# Nanobody replacements against a Microvirga DUF6894 domain-containing protein

Target, a DUF6894 domain-containing protein from Microvirga: MARYYFDIHDGAQSVRDDDGAEFDSLDAAVQAATRSAAEIGTIRLGRGDTRDVVIEVRDERSQRVCTVKASMDREREEYYRLSVVG

Starting nanobody, numbered sequentially: AVQLQASGGGFVQPGGSLRLSCAASGFTFSRYAMGWFRQAPGKEREFVSSISYDGDITNYADSVKGRFTISRDNSKNTVYLQMNSLRAEDTATYYCAKLYSFTDPSTAAYWGQGTQVTVSS

The predicted pose of the binder on its target:
Amino acid sequence: MARYYFDIHDGAQSVRDDDGAEFDSLDAAVQAATRSAAEIGTIRLGRGDTRDVVIEVRDERSQRVCTVKASMDREREEYYRLSVVG
Amino acid sequence: AVQLQASGGGFVQPGGSLRLSCAASGFTFSRYAMGWFRQAPGKEREFVSSISYDGDITNYADSVKGRFTISRDNSKNTVYLQMNSLRAEDTATYYCAKLYSFTDPSTAAYWGQGTQVTVSS
Repeated sequence: MARYYFDIHDGAQSVRDDDGAEFDSLDAAVQAATRSAAEIGTIRLGRGDTRDVVIEVRDERSQRVCTVKASMDREREEYYRLSVVG
Repeated sequence: AVQLQASGGGFVQPGGSLRLSCAASGFTFSRYAMGWFRQAPGKEREFVSSISYDGDITNYADSVKGRFTISRDNSKNTVYLQMNSLRAEDTATYYCAKLYSFTDPSTAAYWGQGTQVTVSS
């Protein structure tokens, strides 16, 4: 049981986690950070925002122990819109 | 310092309604999911509802679906729980929480002070 902190970097803003939460293990904390990053990314991708979501997991000594990155890619096939001006 | 201050609880008859509010400060509210949890005496704390950081996606426990509505106003740093058609089994202390994941209640990062809801005739 240990406390971990998730700093969130979403390409527009970085948010430092000053509270943290207790997890049974580092693996549990990493799974939570992974789910968090994926959820943020999914919402943003649905709005056409494909910037990466990065969560840095820090321990109680403020050491980075894991980095989780959710990368999104979206391509749109709108040939007619690109070909017509006016 | 993080503060979560739940309010709006009270005594209500079965079938009645209450609206809970949770005022947040000390963190970037608009970047976190939020949740409502409840705990009756002698029971474990249980998940009630959660909402994504932008308010677009909500989750509900089966026992409250169709009766409770979670919402948030990021301009006021506040999350709400509208509780309708209240039943005796809804009696509990209600807590709001900051969540890392809105689909995983075990990711509650900070718990606020609770507000008591009592449903009795």

All structures and outcomes here came from computation, and no affinity was measured.

## Round 1: I57->V + A108->Y

The nanobody's I57, in CDR2, rested on target I43, while A108, in CDR3, grazed target A21. Replacing both was predicted to impair binding. V57 lost the contact, Y108 gained none, and two other CDR3 contacts lapsed. Reduced packing may have been responsible, though neither replacement was isolated.

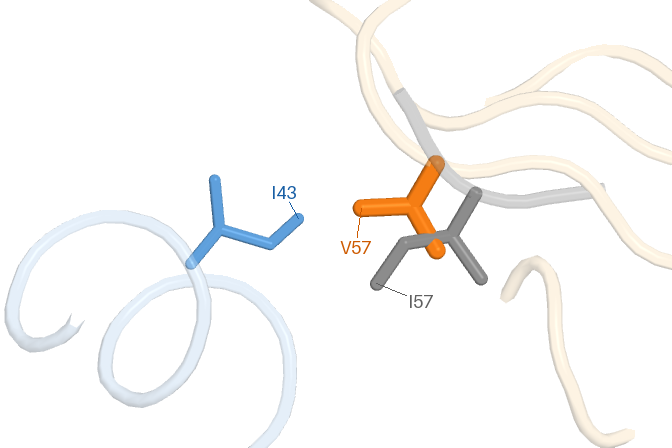
I57->V beside target I43, with the old side chain gray, the new one orange and the target blue. Dashes in these pictures mark polar contacts in a single prediction; only those that persist from model to model count as bonds in the text.

## Round 2: T103->S + Y110->R

In CDR3, T103 touched and hydrogen-bonded to target E39, whereas Y110 had no steady partner. This variant was predicted to bind better and was carried forward. S103 kept both hydrogen bonds, R110 formed a salt bridge with target D19, and the nanobody's Y100 engaged target G20. The added charge pair plausibly helped, although the two replacements came together.

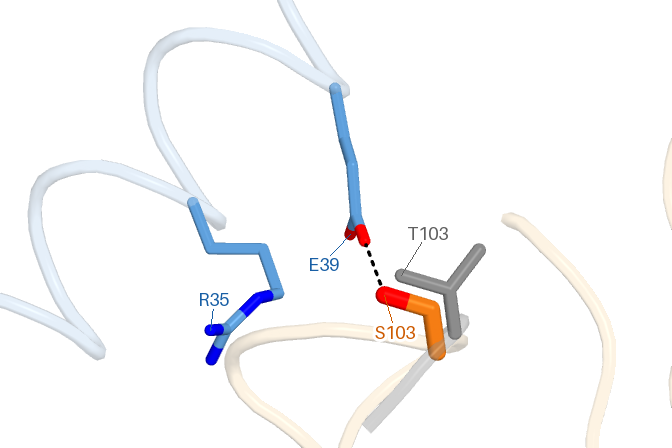
T103->S with target R35 and E39.

## Round 3: S101->N

S101 of CDR3 lay against R35 and hydrogen-bonded to E39 on the target's helix. With asparagine, the nanobody was predicted to bind far worse. N101 still touched R35 but bonded to the backbone of target A32 instead, suggesting that the short hydroxyl's link to E39 mattered.

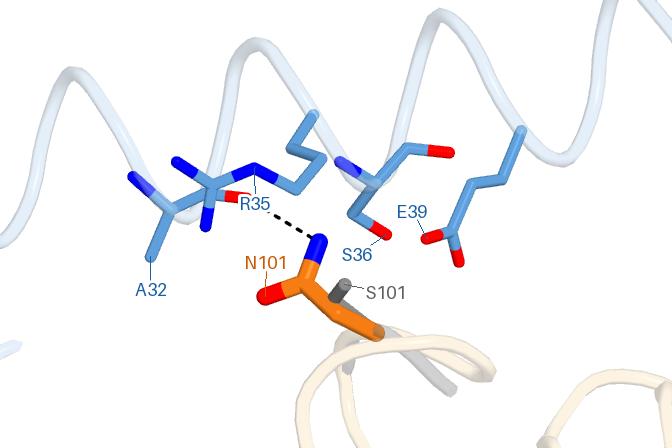
S101->N with target A32, R35, S36 and E39.

## Round 4: R31->L + D56->S

R31 of CDR1 contacted target Q13 and V15 and formed a salt bridge with D10, but sat near the target's positive R44. D56 of CDR2 had no stable contact at this stage. The pair was predicted to improve binding and was kept. L31 retained the packing without the polar bonds, and S56 brushed target I43. Relief of charge repulsion may have outweighed the lost bridge, though S56 could also have contributed.

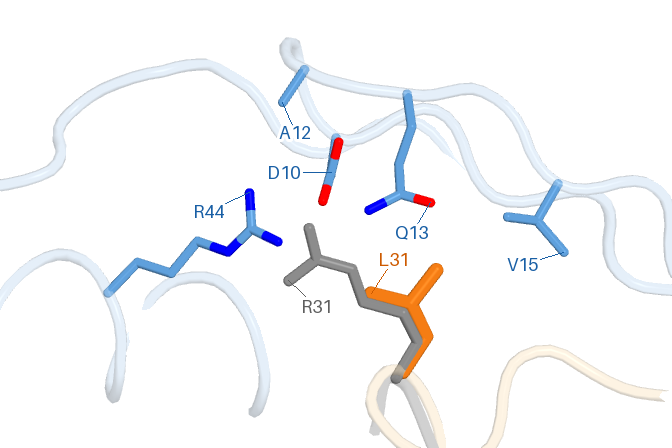
R31->L with target D10, A12, Q13, V15 and R44.

## Round 5: F102->H

F102 of CDR3 leaned on target E39 and bonded to it through the backbone. Histidine left predicted binding about the same and was not adopted. Both contacts survived, so either ring apparently served.

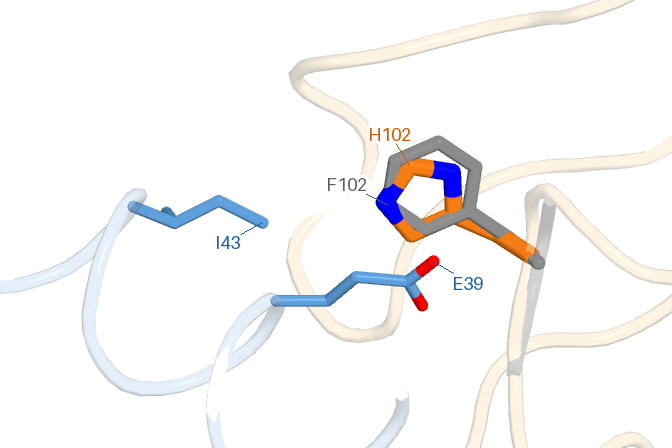
F102->H with target E39 and I43.

## Round 6: Y53->F + Y100->Q

Y53 of CDR2 covered target I40 and I43. Y100 of CDR3 nestled among target F6, D17, G20 and A21, hydrogen-bonding to D17, G20 and S36. Together, the replacements were predicted to impair binding severely. F53 kept its contacts, while Q100 lost G20, A21 and the packing against D17, making position 100 the likelier cause.

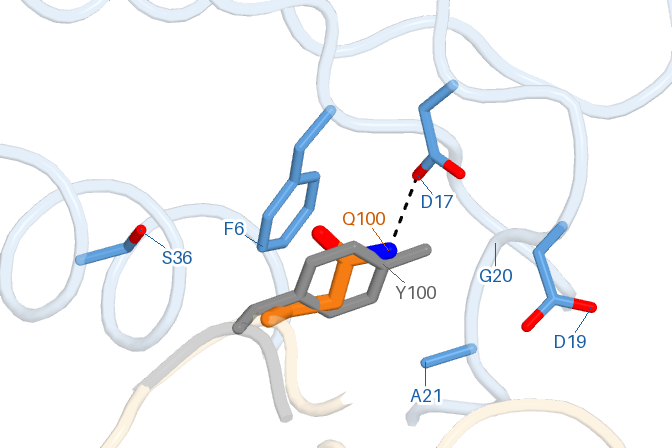
Y100->Q with target F6, D17, D19, G20, A21 and S36.

## Round 7: Y53->V + D54->E

Y53 lay on target I40 and I43, and its neighbor D54 paired with target R47. Predicted binding hardly changed, and neither replacement was kept. V53 reached both isoleucines, while E54 bridged to target R44 as well as R47. The extra salt bridge brought no evident net benefit.

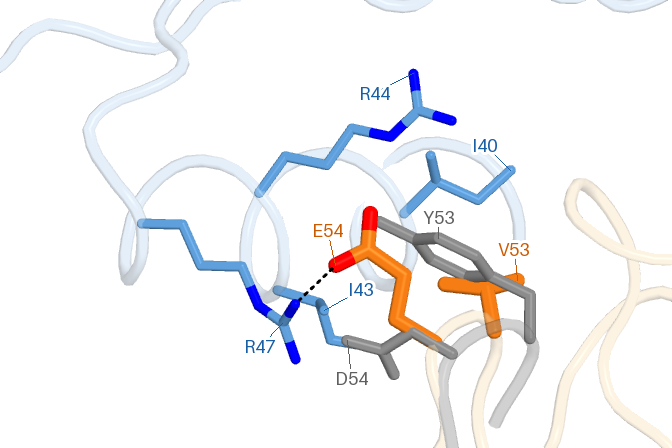
Y53->V + D54->E with target I40, I43, R44 and R47.

## Round 8: Y53->S

Serine replaced the ring covering target I40 and I43. The variant was predicted to bind about as well as the best design so far, which stayed in place. S53 only skimmed I43, and the nanobody's I57 lost that contact too. The contacts did not explain this tolerance.

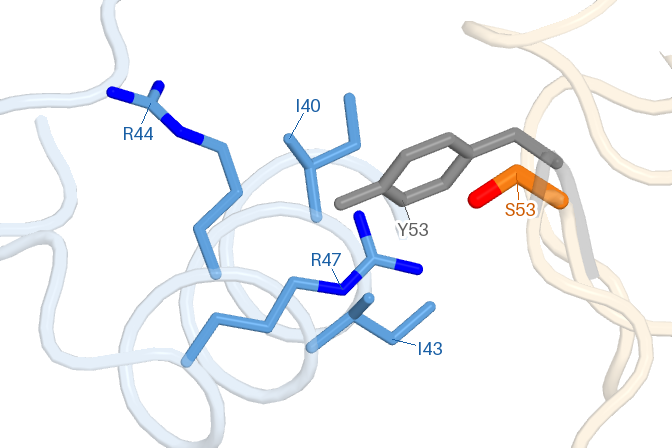
Y53->S with target I40, I43, R44 and R47.

## Round 9: S101->V + A109->G

S101 hydrogen-bonded to target E39, while A109, also in CDR3, lightly touched target D19, G20 and A21. The resulting design was predicted to bind worse. V101 fitted against target A32, R35 and S36 but had no hydroxyl for E39. That loss echoed round 3, although G109 might also have loosened the loop.

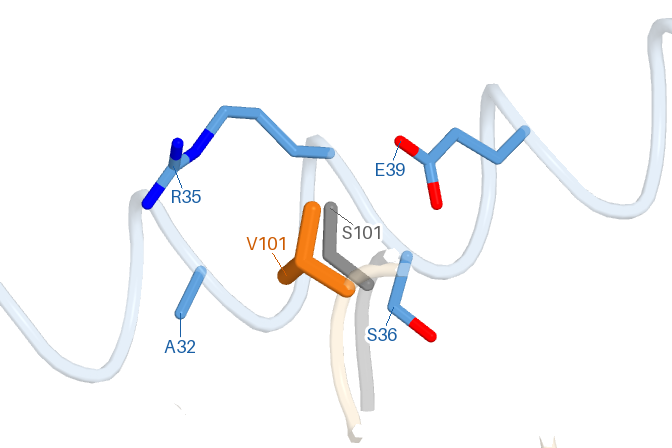
S101->V with target A32, R35, S36 and E39.

## Round 10: Y100->G + S101->F

Y100 occupied the site around target F6 and D17, and S101 bonded to target E39. Changing both was predicted to impair binding greatly. No reliable binding arrangement emerged, so new contacts could not be assigned. Removing one ring while forcing another against the helix probably disrupted the fit of CDR3.

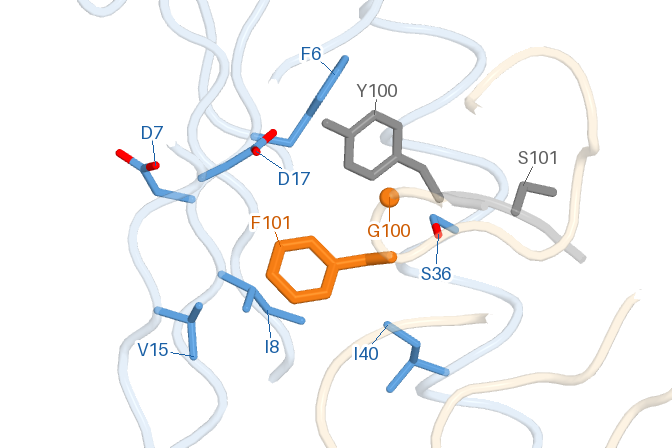
Y100->G + S101->F with target F6, D7, I8, V15, D17, S36 and I40.

## Round 11: Y53->F

Y53, resting on target I40 and I43, lost only its hydroxyl. This replacement was predicted to improve binding and was carried forward. F53 touched the same residues. A fully nonpolar ring may have suited the isoleucines better, but the tolerance of serine argued against a simple dependence on hydrophobicity.

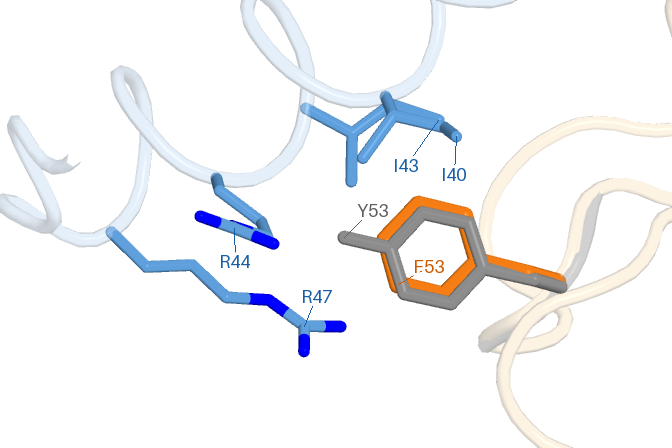
Y53->F with target I40, I43, R44 and R47.

## Round 12: F102->K

F102 met target E39 through packing and a backbone hydrogen bond. The lysine variant was predicted to bind worse. K102 added a salt bridge to E39, but the nanobody's S103 lost both of its bonds to that residue. The new charge pair seemingly displaced a more valuable network.

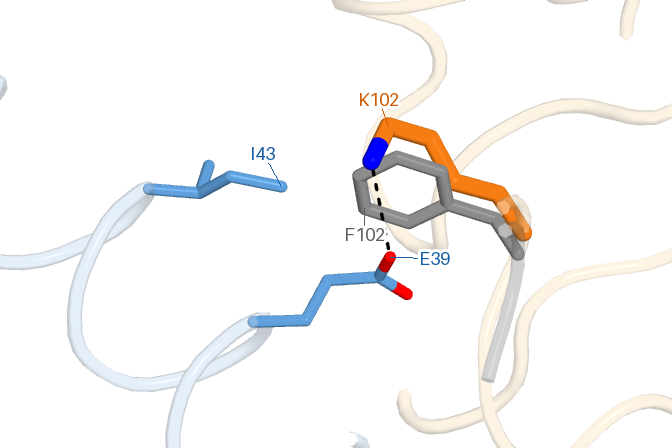
F102->K with target E39 and I43.

## Round 13: R110->Y

R110 lay against target D19 in a salt bridge. Restoring tyrosine was predicted to impair binding. Y110 found no lasting partner, and the nanobody's Y100 let go of target G20. This single reversal supported a role for arginine in round 2, probably through both charge pairing and the positioning of Y100.

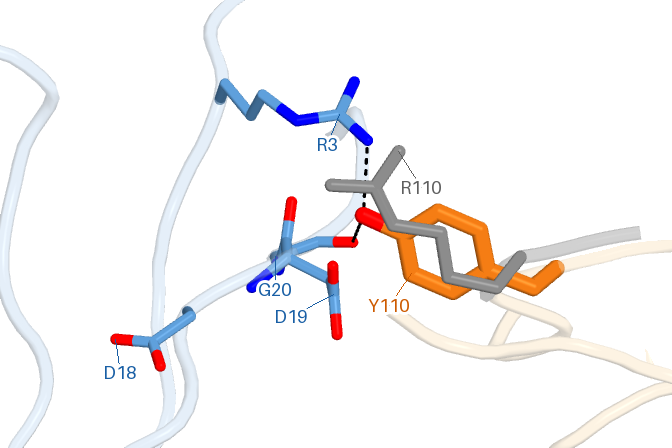
R110->Y with target R3, D18, D19 and G20.

## Round 14: S103->G

S103 held target E39 through both backbone and side chain. With glycine there, the design was predicted to bind worse. Only the backbone bond remained, implying that the hydroxyl shared by serine and threonine was useful, though added flexibility may also have hurt.

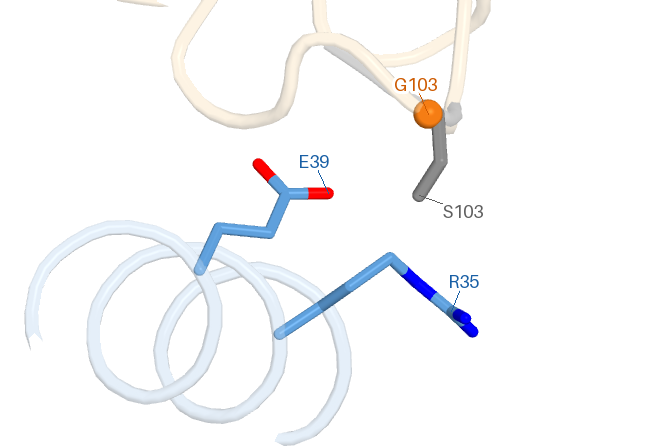
S103->G with target R35 and E39.

## Round 15: A108->V

A108 made only glancing contact with target A21. Valine was predicted to improve binding and joined the best design so far. Its contact was equally marginal, leaving the gain unexplained.

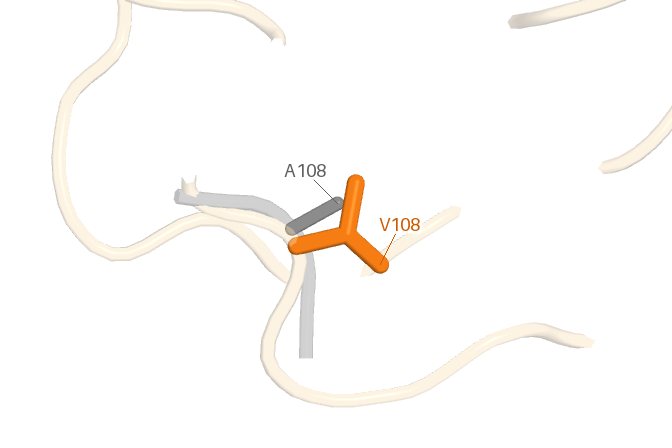
A108->V, with no target residue near enough to be drawn.

## Round 16: Y100->Q

Y100 sat against target F6, D17 and G20 and hydrogen-bonded to the latter two. Glutamine alone was predicted to impair binding severely. Q100 touched target F6 and A21 and kept its backbone bond to S36, but lost D17 and G20. As round 6 had suggested, this site appeared to need tyrosine's broad ring and rigidly placed hydroxyl.

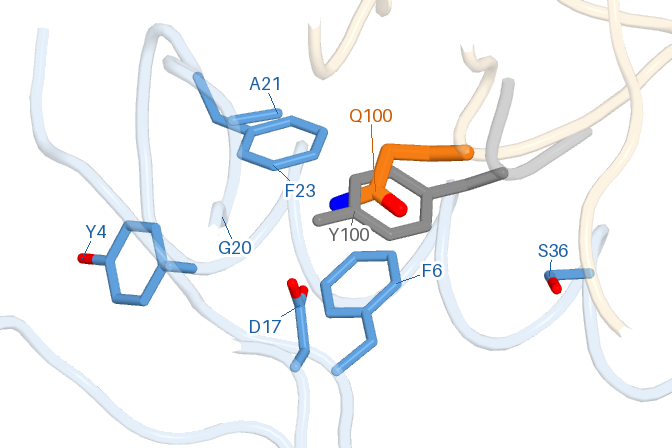
Y100->Q with target Y4, F6, D17, G20, A21, F23 and S36.

## Round 17: D54->E

D54 touched target R47 and formed a salt bridge with it. Lengthening the acid made little difference to predicted binding, so aspartate stayed. E54 preserved the bridge and also reached target I43, suggesting that either length could satisfy the flexible arginine.

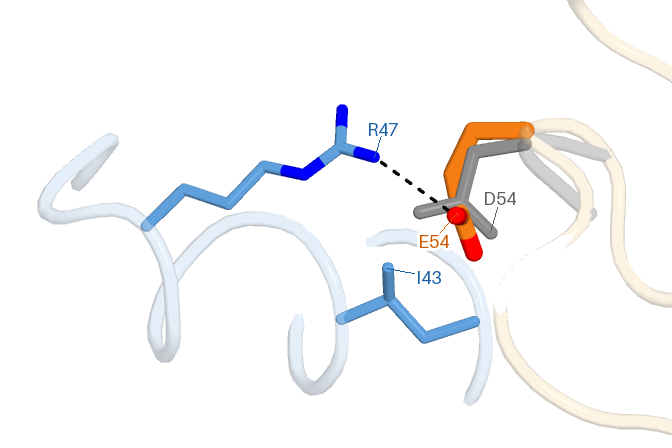
D54->E with target I43 and R47.

## The design with R31->L + Y53->F + T103->S + A108->V + Y110->R

The best design overall came from round 15 and was predicted to bind far better than the start, with a confidently modelled interface.

Final nanobody: AVQLQASGGGFVQPGGSLRLSCAASGFTFSLYAMGWFRQAPGKEREFVSSISFDGSITNYADSVKGRFTISRDNSKNTVYLQMNSLRAEDTATYYCAKLYSFSDPSTVARWGQGTQVTVSS

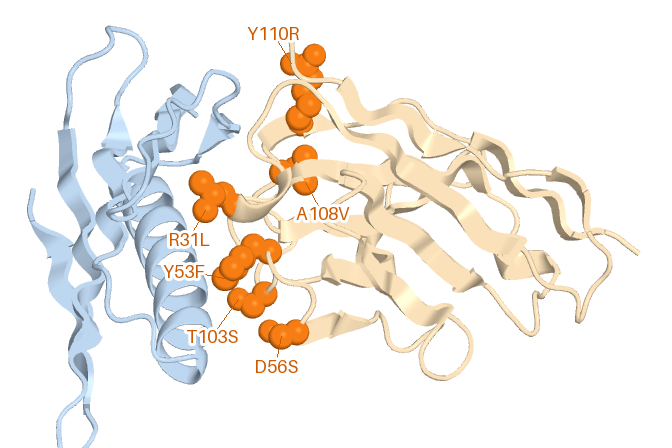
The final complex, with the target pale blue, the nanobody pale orange and side chains that differ from the start as orange spheres.

## What the target wanted from a binder

The predictions favored an interface carried by CDR3. Tyrosine at 100 fitted against target F6, D17 and G20, small hydroxyl side chains at 101 and 103 held target E39, and arginine at 110 joined the nanobody's K98 in pairing with target D19.

Around that core, they favored phenylalanine at 53 over target I40 and I43, valine at 108, and leucine at 31 against target Q13 and V15, the last tested only alongside serine at 56. Position 54 accepted either acid opposite target R47, and 102 accepted phenylalanine or histidine.

The changes to avoid, by these predictions, were removing the tyrosine at 100 or the arginine at 110, enlarging 101, and giving up hydrogen bonds to target E39, even in exchange for a salt bridge.